Fitting a nanobody to a Schlafen AlbA-2 domain

How does a binder cover a greasy patch with charged and polar groups all around it? Nonpolar side chains gain from being buried together, but a charge stripped of its water needs a partner in return. That is the problem on the Schlafen AlbA-2 domain-containing protein of Endomicrobium trichonymphae, where the site spans a helix, several strands and a polar loop.

The target sequence: MNKKINQLLSRGERSNIEFKECARGISSTVYETVCAFLNAKGGDISLGVKDNGNIIGIAKEPIASIKHDFVTSVNNPSKLSPTVCLSPEEIFIDGGKILYIIVPKSSQVHKCATKIFICNNCADLNITDKH

The starting nanobody, 119 residues long: QVQLQESGGGLVQAGGSLRLSCAASGITFSIFQMAWYRQTPGKQRERIAIIGRRGSTDYVDSVKGRFTISRDDAKNTMYLQMNSLIPEDTAVYYCNLNLLGGGGLEQFWGRGTQVTVSS

A model of the two together, with the target as the first chain:
Amino acid sequence: MNKKINQLLSRGERSNIEFKECARGISSTVYETVCAFLNAKGGDISLGVKDNGNIIGIAKEPIASIKHDFVTSVNNPSKLSPTVCLSPEEIFIDGGKILYIIVPKSSQVHKCATKIFICNNCADLNITDKH
Amino acid sequence: QVQLQESGGGLVQAGGSLRLSCAASGITFSIFQMAWYRQTPGKQRERIAIIGRRGSTDYVDSVKGRFTISRDDAKNTMYLQMNSLIPEDTAVYYCNLNLLGGGGLEQFWGRGTQVTVSS
């Protein structure tokens, strides 16, 4: 068993891993998840994947625009403040191509547009005005 | 070290039911997505049902309404309830665990169990 899977197993029940479909375009909920993970313990986001883990893939045509929109949005203070420098990685997996995003823990409180999101080891929570 | 073992396969008449089980050792199911695949000779392995960590499911059209995937993380066991079986369901059925994260996909497979549906 490689080091990567041992690390995931050791933190598995407390790991922030989120799946988003985004088969033809990026959903605004992706940025809410980025915000939540920055405010929490960090985490991983996989685009092209249903909540149940079913890999549906991202269509070939929009992949470049989805990556560009993601990078642009997380560097836009009107959409994510403070901004971050994150880049999605294309990964080809049986069943399709997905975009993989590693989100670090931040020492700052981040807002997605005007809202603060946090994940407590699970789903994103909207906690605007909660500190 | 991770070992998956299917059970519950066998011969059944059309219209009948079977319940497959998948038990694991060397690993805790709770962080995995889990699936059942089946394979007939000369064809690629087909995923027929999947269940996520939070219990949401998906099925291929050919088994929707007849098959139910479930998980019992406390027992480290996954199940496939197969009702209204037809001869086209004859295949080797495989248990699959997958972990998508950390920049990749890790999979574990069972040895398979034969299901044969006679007309």

Numbering runs straight along each chain, with no antibody scheme. All the structures here are computed, and every verdict on binding comes from a prediction of the interface, with nothing measured.

At the start, the binder's CDR1 loop rests on the target's helix around L9. CDR2 meets the target's E18 and its polar loop from K50 to N54, while CDR3 lies across nonpolar target residues such as I5, F19 and I98. Changes are always to the binder, and each variant is built on and compared with the best design so far, which we call the parent.

We begin with F32Y+Q33K+I50F+D58W, which ranks far worse. In the parent, the binder's F32 touches the target's L9, Q33 and I50 lie near the target's G53, and D58 forms a salt bridge with the target's K50. Tryptophan cannot keep that bridge, and the new rings may crowd the loop. But the variant has no reliable docked position, and we cannot single out a cause.

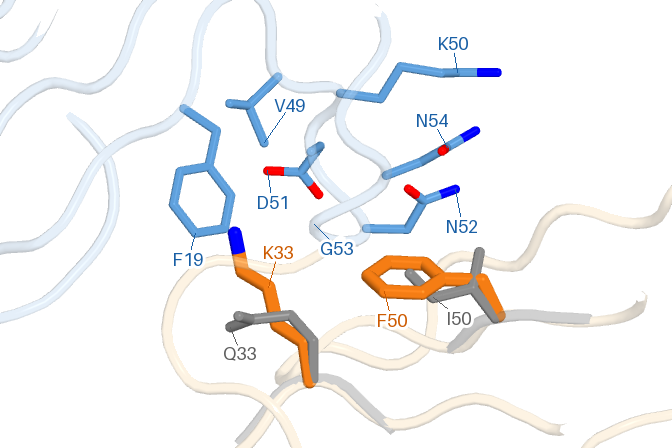
Q33K and I50F laid onto the parent's pose near the target's F19 and V49 to N54, with old side chains gray, new ones orange and target residues blue. These views use one predicted model apiece and draw its polar contacts as dashes; the discussion ignores those that don't recur across predictions.

I50L, on its own, ranks worse. The parent's isoleucine sits against the target's G53 and N54, and with leucine the model is unsure where the binder goes. The two are isomers that branch at different carbons, so this CDR2 position probably cares about shape as well as greasiness.

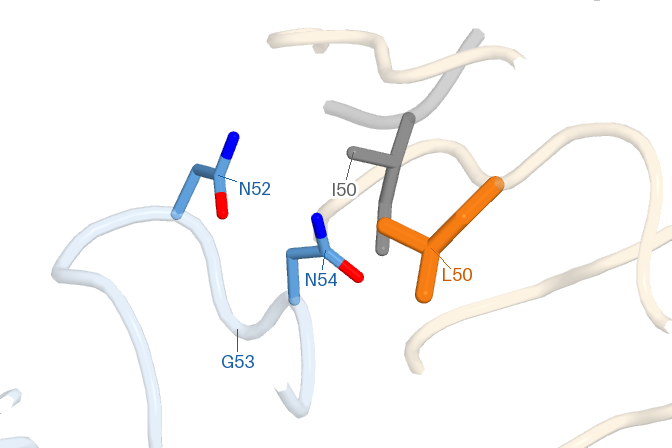
I50L beside the target's N52, G53 and N54.

With R54S+G103L, computed binding goes down sharply. The binder's R54 bridges to the target's E18 and D51, and serine has neither the reach nor the charge for that. G103 offers a backbone hydrogen bond to the target's Y100, which leucine might disturb. No dependable pose emerges, and either change could be responsible.

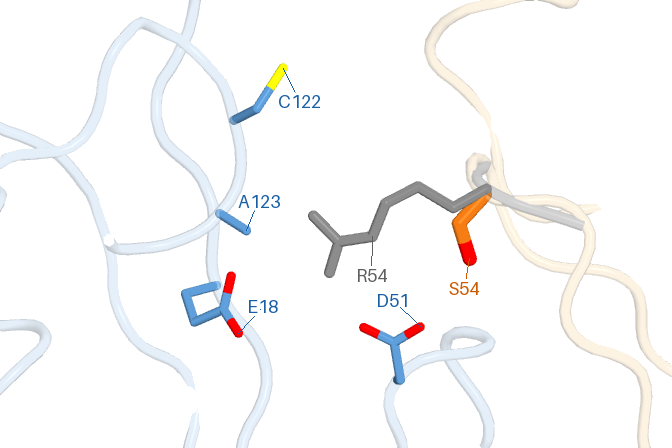
R54S laid onto the parent's pose, with the target's E18, D51, C122 and A123.

I31K+D58L+G102L+E106M also ranks far worse, with the docking left uncertain. Lysine brings a charge to where the binder's I31 touches the target's L9, and leucine at 58 gives up the bridge to the target's K50. In CDR3, the parent's G102 bonds through its backbone to the target's K4 and Y100, and E106 touches the target's I5. The effects of the four changes cannot be separated.

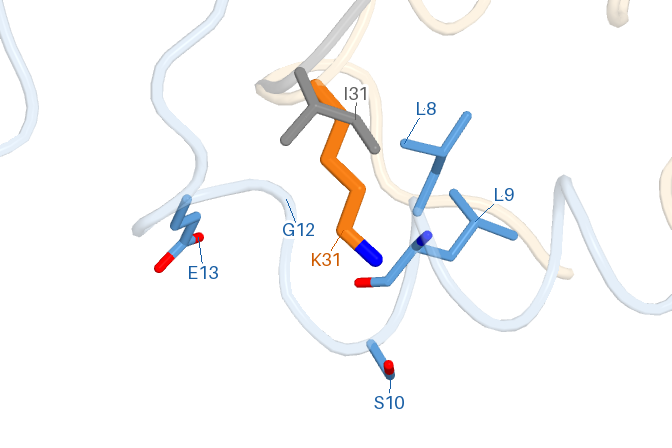
I31K laid onto the parent's pose, near the target's L8, L9, G12 and E13.

Next comes G101L, and computed binding goes up. The glycine in CDR3 only grazes the target's L8, D44 and Y100, whereas leucine settles against the target's I17 and D44. It seems to fill space that glycine leaves empty, burying nonpolar surface. The binder's D58 loses its hydrogen bond to the target's N54, but the gain survives that, and this variant becomes the parent.

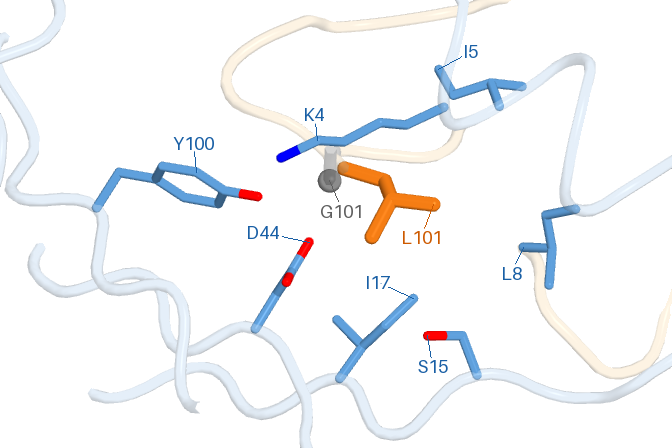
G101L among the target's I5, L8, I17, D44 and Y100.

I50H+L100W ranks worse. The binder's L100 nestles among the target's F19, V49 and I98; tryptophan keeps those neighbors and reaches others, including I17 and I55. Histidine at 50 likewise touches more of the polar loop. But the whole binder shifts, and its I27 and F32 lose the target's L9, while Q33 loses the target's F19. Added bulk may be levering the binder off its seat, so a longer list of contacts need not mean a better fit.

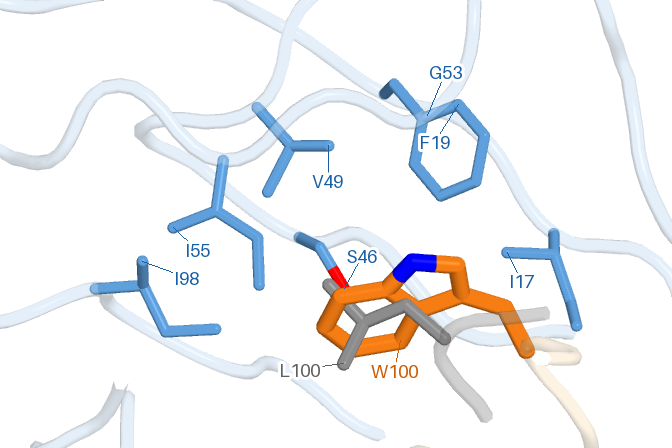
L100W with the target's I17, F19, S46, V49, I55 and I98.

R53K leaves computed binding about level, and the parent stays. The binder's arginine lies against the target's I17 and hydrogen-bonds to its backbone, while lysine finds no lasting partner. Elsewhere, small gains and losses of contact accompany the swap. Apparently that hydrogen bond is dispensable, at least when a long, positive side chain remains.

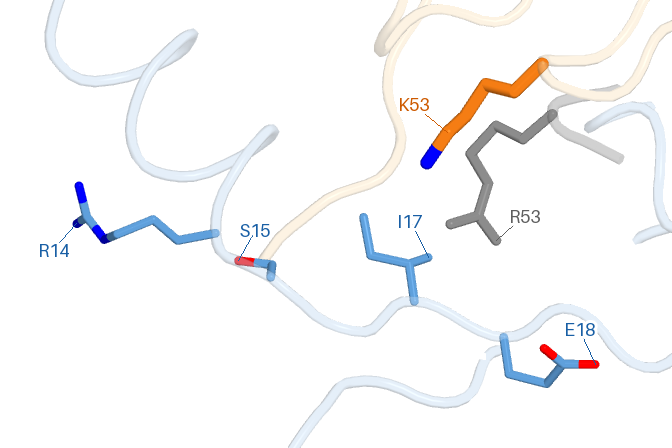
R53K near the target's R14, S15, I17 and E18.

At the same position, R53L ranks far worse, and the binder no longer docks convincingly. Leucine loses the side-chain bond to the target's I17, but so does lysine, so that alone is a poor explanation. What arginine and lysine share is length and positive charge, which may suit the neighborhood of the target's acidic E18.

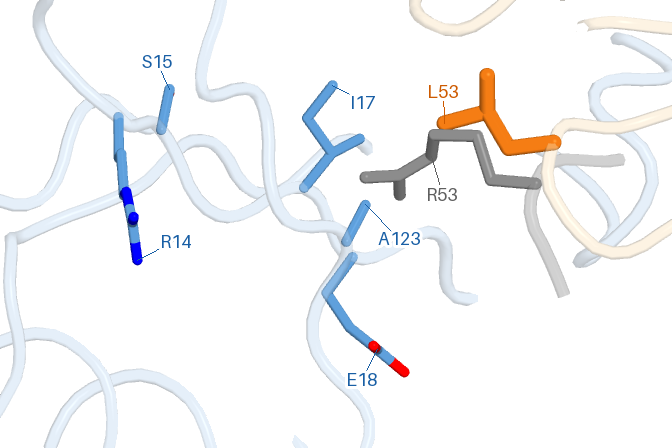
R53L near the target's R14, I17, E18 and A123.

For G52V+L99F+L101Q+E106R, computed binding falls a long way. The binder's G52 skims the target's D51 and N52, where valine may not fit. Glutamine puts a polar group where L101 meets the target's I17, and both L99 and E106 are replaced by larger residues beside the target's I5. Without a trustworthy pose, these remain suspicions.

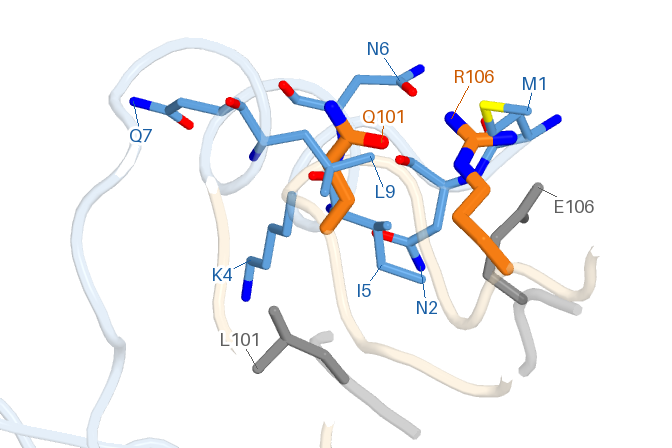
L101Q and E106R laid onto the parent's pose, near the target's M1, N2, I5 and L9.

I31V+R54K+G103N+F108K ranks worse. Lysine at 54 keeps the salt bridge to the target's E18 but loses the one to D51, perhaps because it lacks arginine's broad, forked tip. Valine at 31 gives up contact with the target's R14, asparagine at 103 only brushes the target's I91, and position 108 has no steady partner either way. The binder's L101 and G102 also let go of the target's D44, so the cost may be shared.

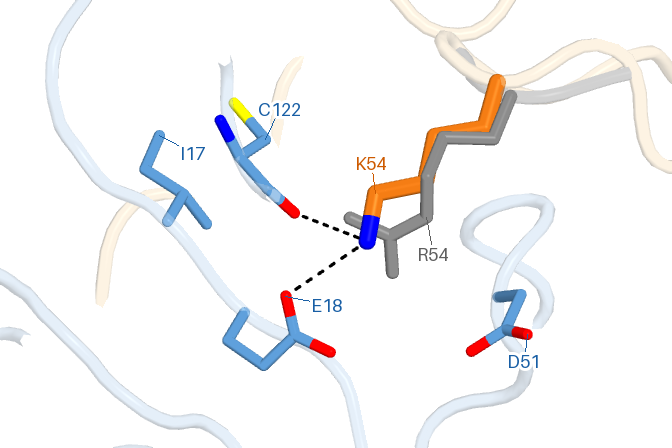
R54K with the target's I17, E18, D51 and C122.

I27L+G52D sends computed binding far down and leaves the binder's placement unresolved. The first change reshapes a side chain resting on the target's L9. The second puts a carboxylate next to the target's D51, where repulsion and crowding are both plausible. Both replacements of the binder's G52 come with large losses, though neither is tested alone.

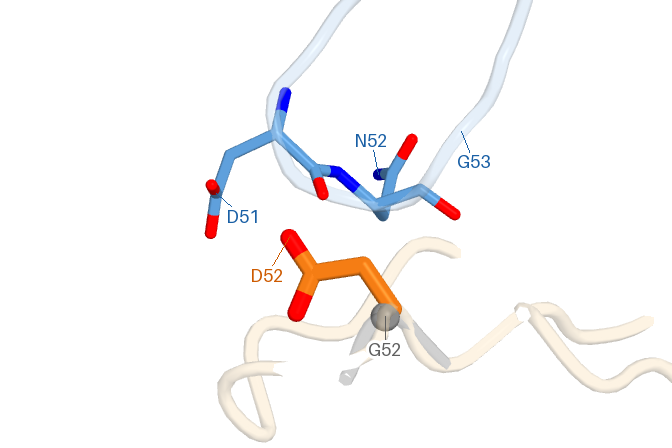
G52D laid onto the parent's pose, beside the target's D51, N52 and G53.

Now Q33N+E106F, which ranks better. The shorter asparagine leaves the target's F19 and lies against N52 and G53, and the binder's D58 gains a hydrogen bond to that same N52. At 106, a glutamate beside the target's I5 gives way to a phenylalanine against L8. An aromatic ring should suit that nonpolar helix face better than a charge does, although the credit belongs to the pair. Both changes are carried forward.

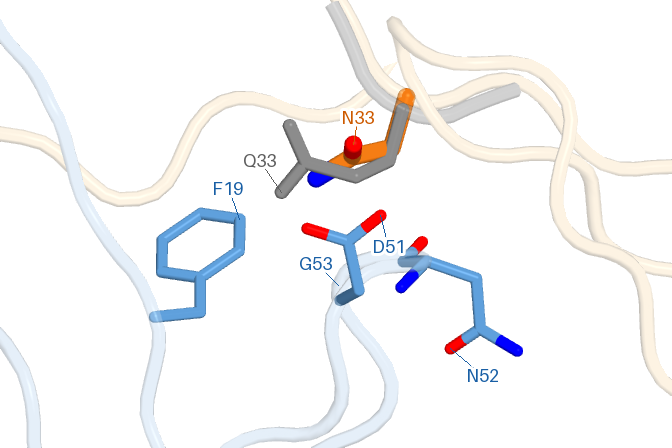
Q33N near the target's F19, D51, N52 and G53.

With L105R, computed binding goes down. The binder's leucine touches the target's I93 and D94; arginine keeps both contacts and adds a salt bridge to D94. So the contacts do not explain the loss. One possibility is that the bridge fails to repay the cost of pulling a charge out of water next to an isoleucine.

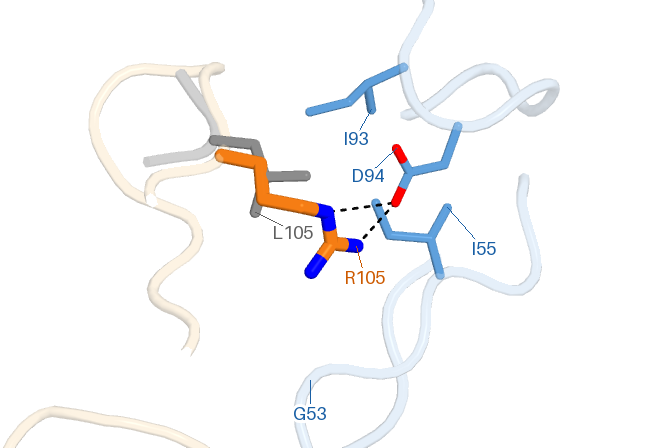
L105R with the target's G53, I55, I93 and D94.

I31Y+D58E+G102L+G103R ranks better and becomes the parent. Tyrosine at 31 still touches the target's L9 and now hydrogen-bonds to its backbone. Glutamate at 58 keeps the bridge to the target's K50 and bonds to N54 as well as N52. Leucine at 102 retains the backbone bonds to the target's D44 and Y100 while adding side-chain contact with I5 and R14. Arginine at 103, where glycine makes only glancing contact, stretches along the target's I91, Y100 and I102 and pairs with E89.

That arginine looks well matched, with its hydrocarbon stem on nonpolar surface and its tip at an acid, but no one change can claim the gain. Notice that G102L also appears in an earlier variant that ranks far worse: a group's result says little about each member.

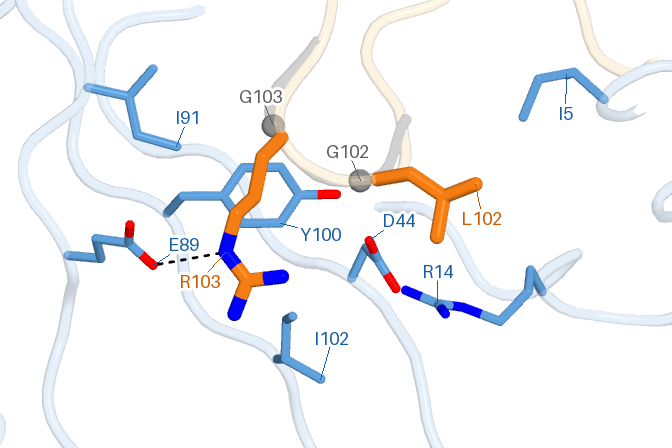
G102L and G103R with the target's I5, R14, D44, E89, I91, Y100 and I102.

L105I ranks about the same, so the parent is kept. Either side chain rests against the target's I55 and I93, although the binder's L100 slips away from the target's S46 in the variant. Unlike position 50, this spot seems indifferent to where the side chain branches.

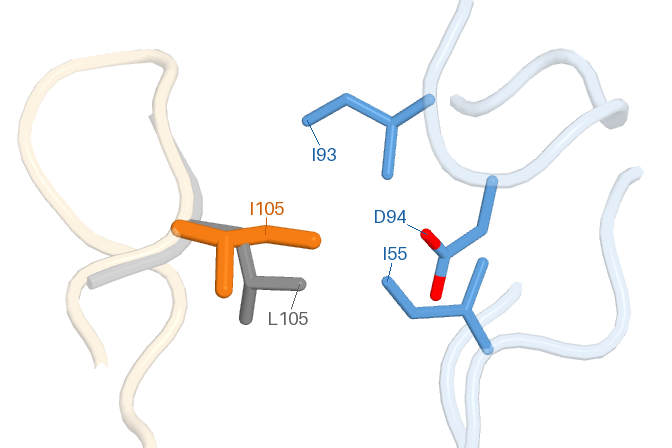
L105I beside the target's I55, I93 and D94.

R53L, made on the present parent, ranks far worse. Arginine here lies against the target's I17 and F19 and bonds to the I17 backbone, while leucine merely grazes the target's A123. CDR1 loosens too: the binder's G26 and Y31 lose their hydrogen bonds to the target's helix, and N33 leaves the target's N52. The improvements elsewhere do not make up for it, which suggests that a long, positive residue here helps seat the whole binder.

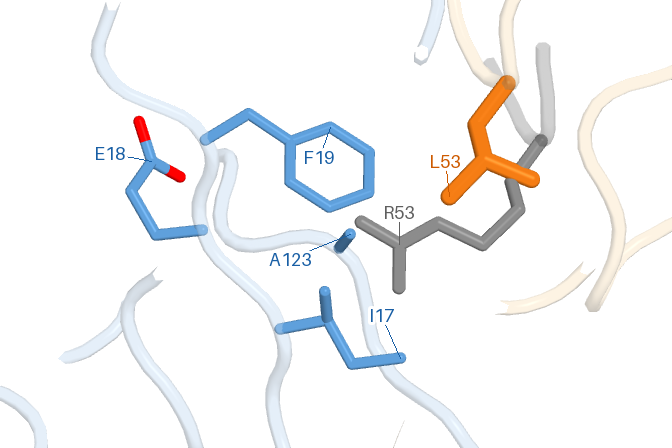
R53L with the target's I17, E18, F19 and A123.

The best design overall therefore carries I31Y+Q33N+D58E+G101L+G102L+G103R+E106F. It ranks far better than the start, and its interface is predicted with confidence.

Its sequence: QVQLQESGGGLVQAGGSLRLSCAASGITFSYFNMAWYRQTPGKQRERIAIIGRRGSTEYVDSVKGRFTISRDDAKNTMYLQMNSLIPEDTAVYYCNLNLLLLRGLFQFWGRGTQVTVSS

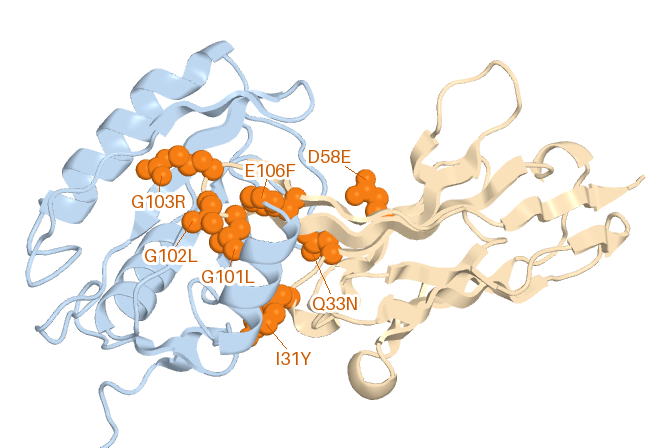
The final complex, with the target pale blue, the binder pale orange and side chains that differ from the start as orange spheres.

So what does this target want? The predictions favor a largely nonpolar CDR3 spread over its helix and strands. The binder's L100 sits against the target's F19 and I98, L101 and L102 cover the area around I5, R14 and I17, leucine or isoleucine at 105 meets I55 and I93, and F106 lies at the start of the helix. Of these, leucine at 101 has the clearest support, since it helps on its own. In CDR1, the aromatic Y31 and F32 hold the target's L9.

Around that core, the predictions favor matched charges: arginine at binder position 54 for the target's E18 and D51, an acid at 58 for K50, and arginine at 103 for E89. Position 53 does best with arginine or lysine. Beside the polar loop, the favored design keeps I50 and G52 and has asparagine at 33.

The clearest things to avoid are leucine at 53 or 50, and arginine at 105 despite its salt bridge. Tryptophan at 100, any side chain at 52, and loss of the charge at 54 or 58 are also suspect, though they appear only alongside other changes.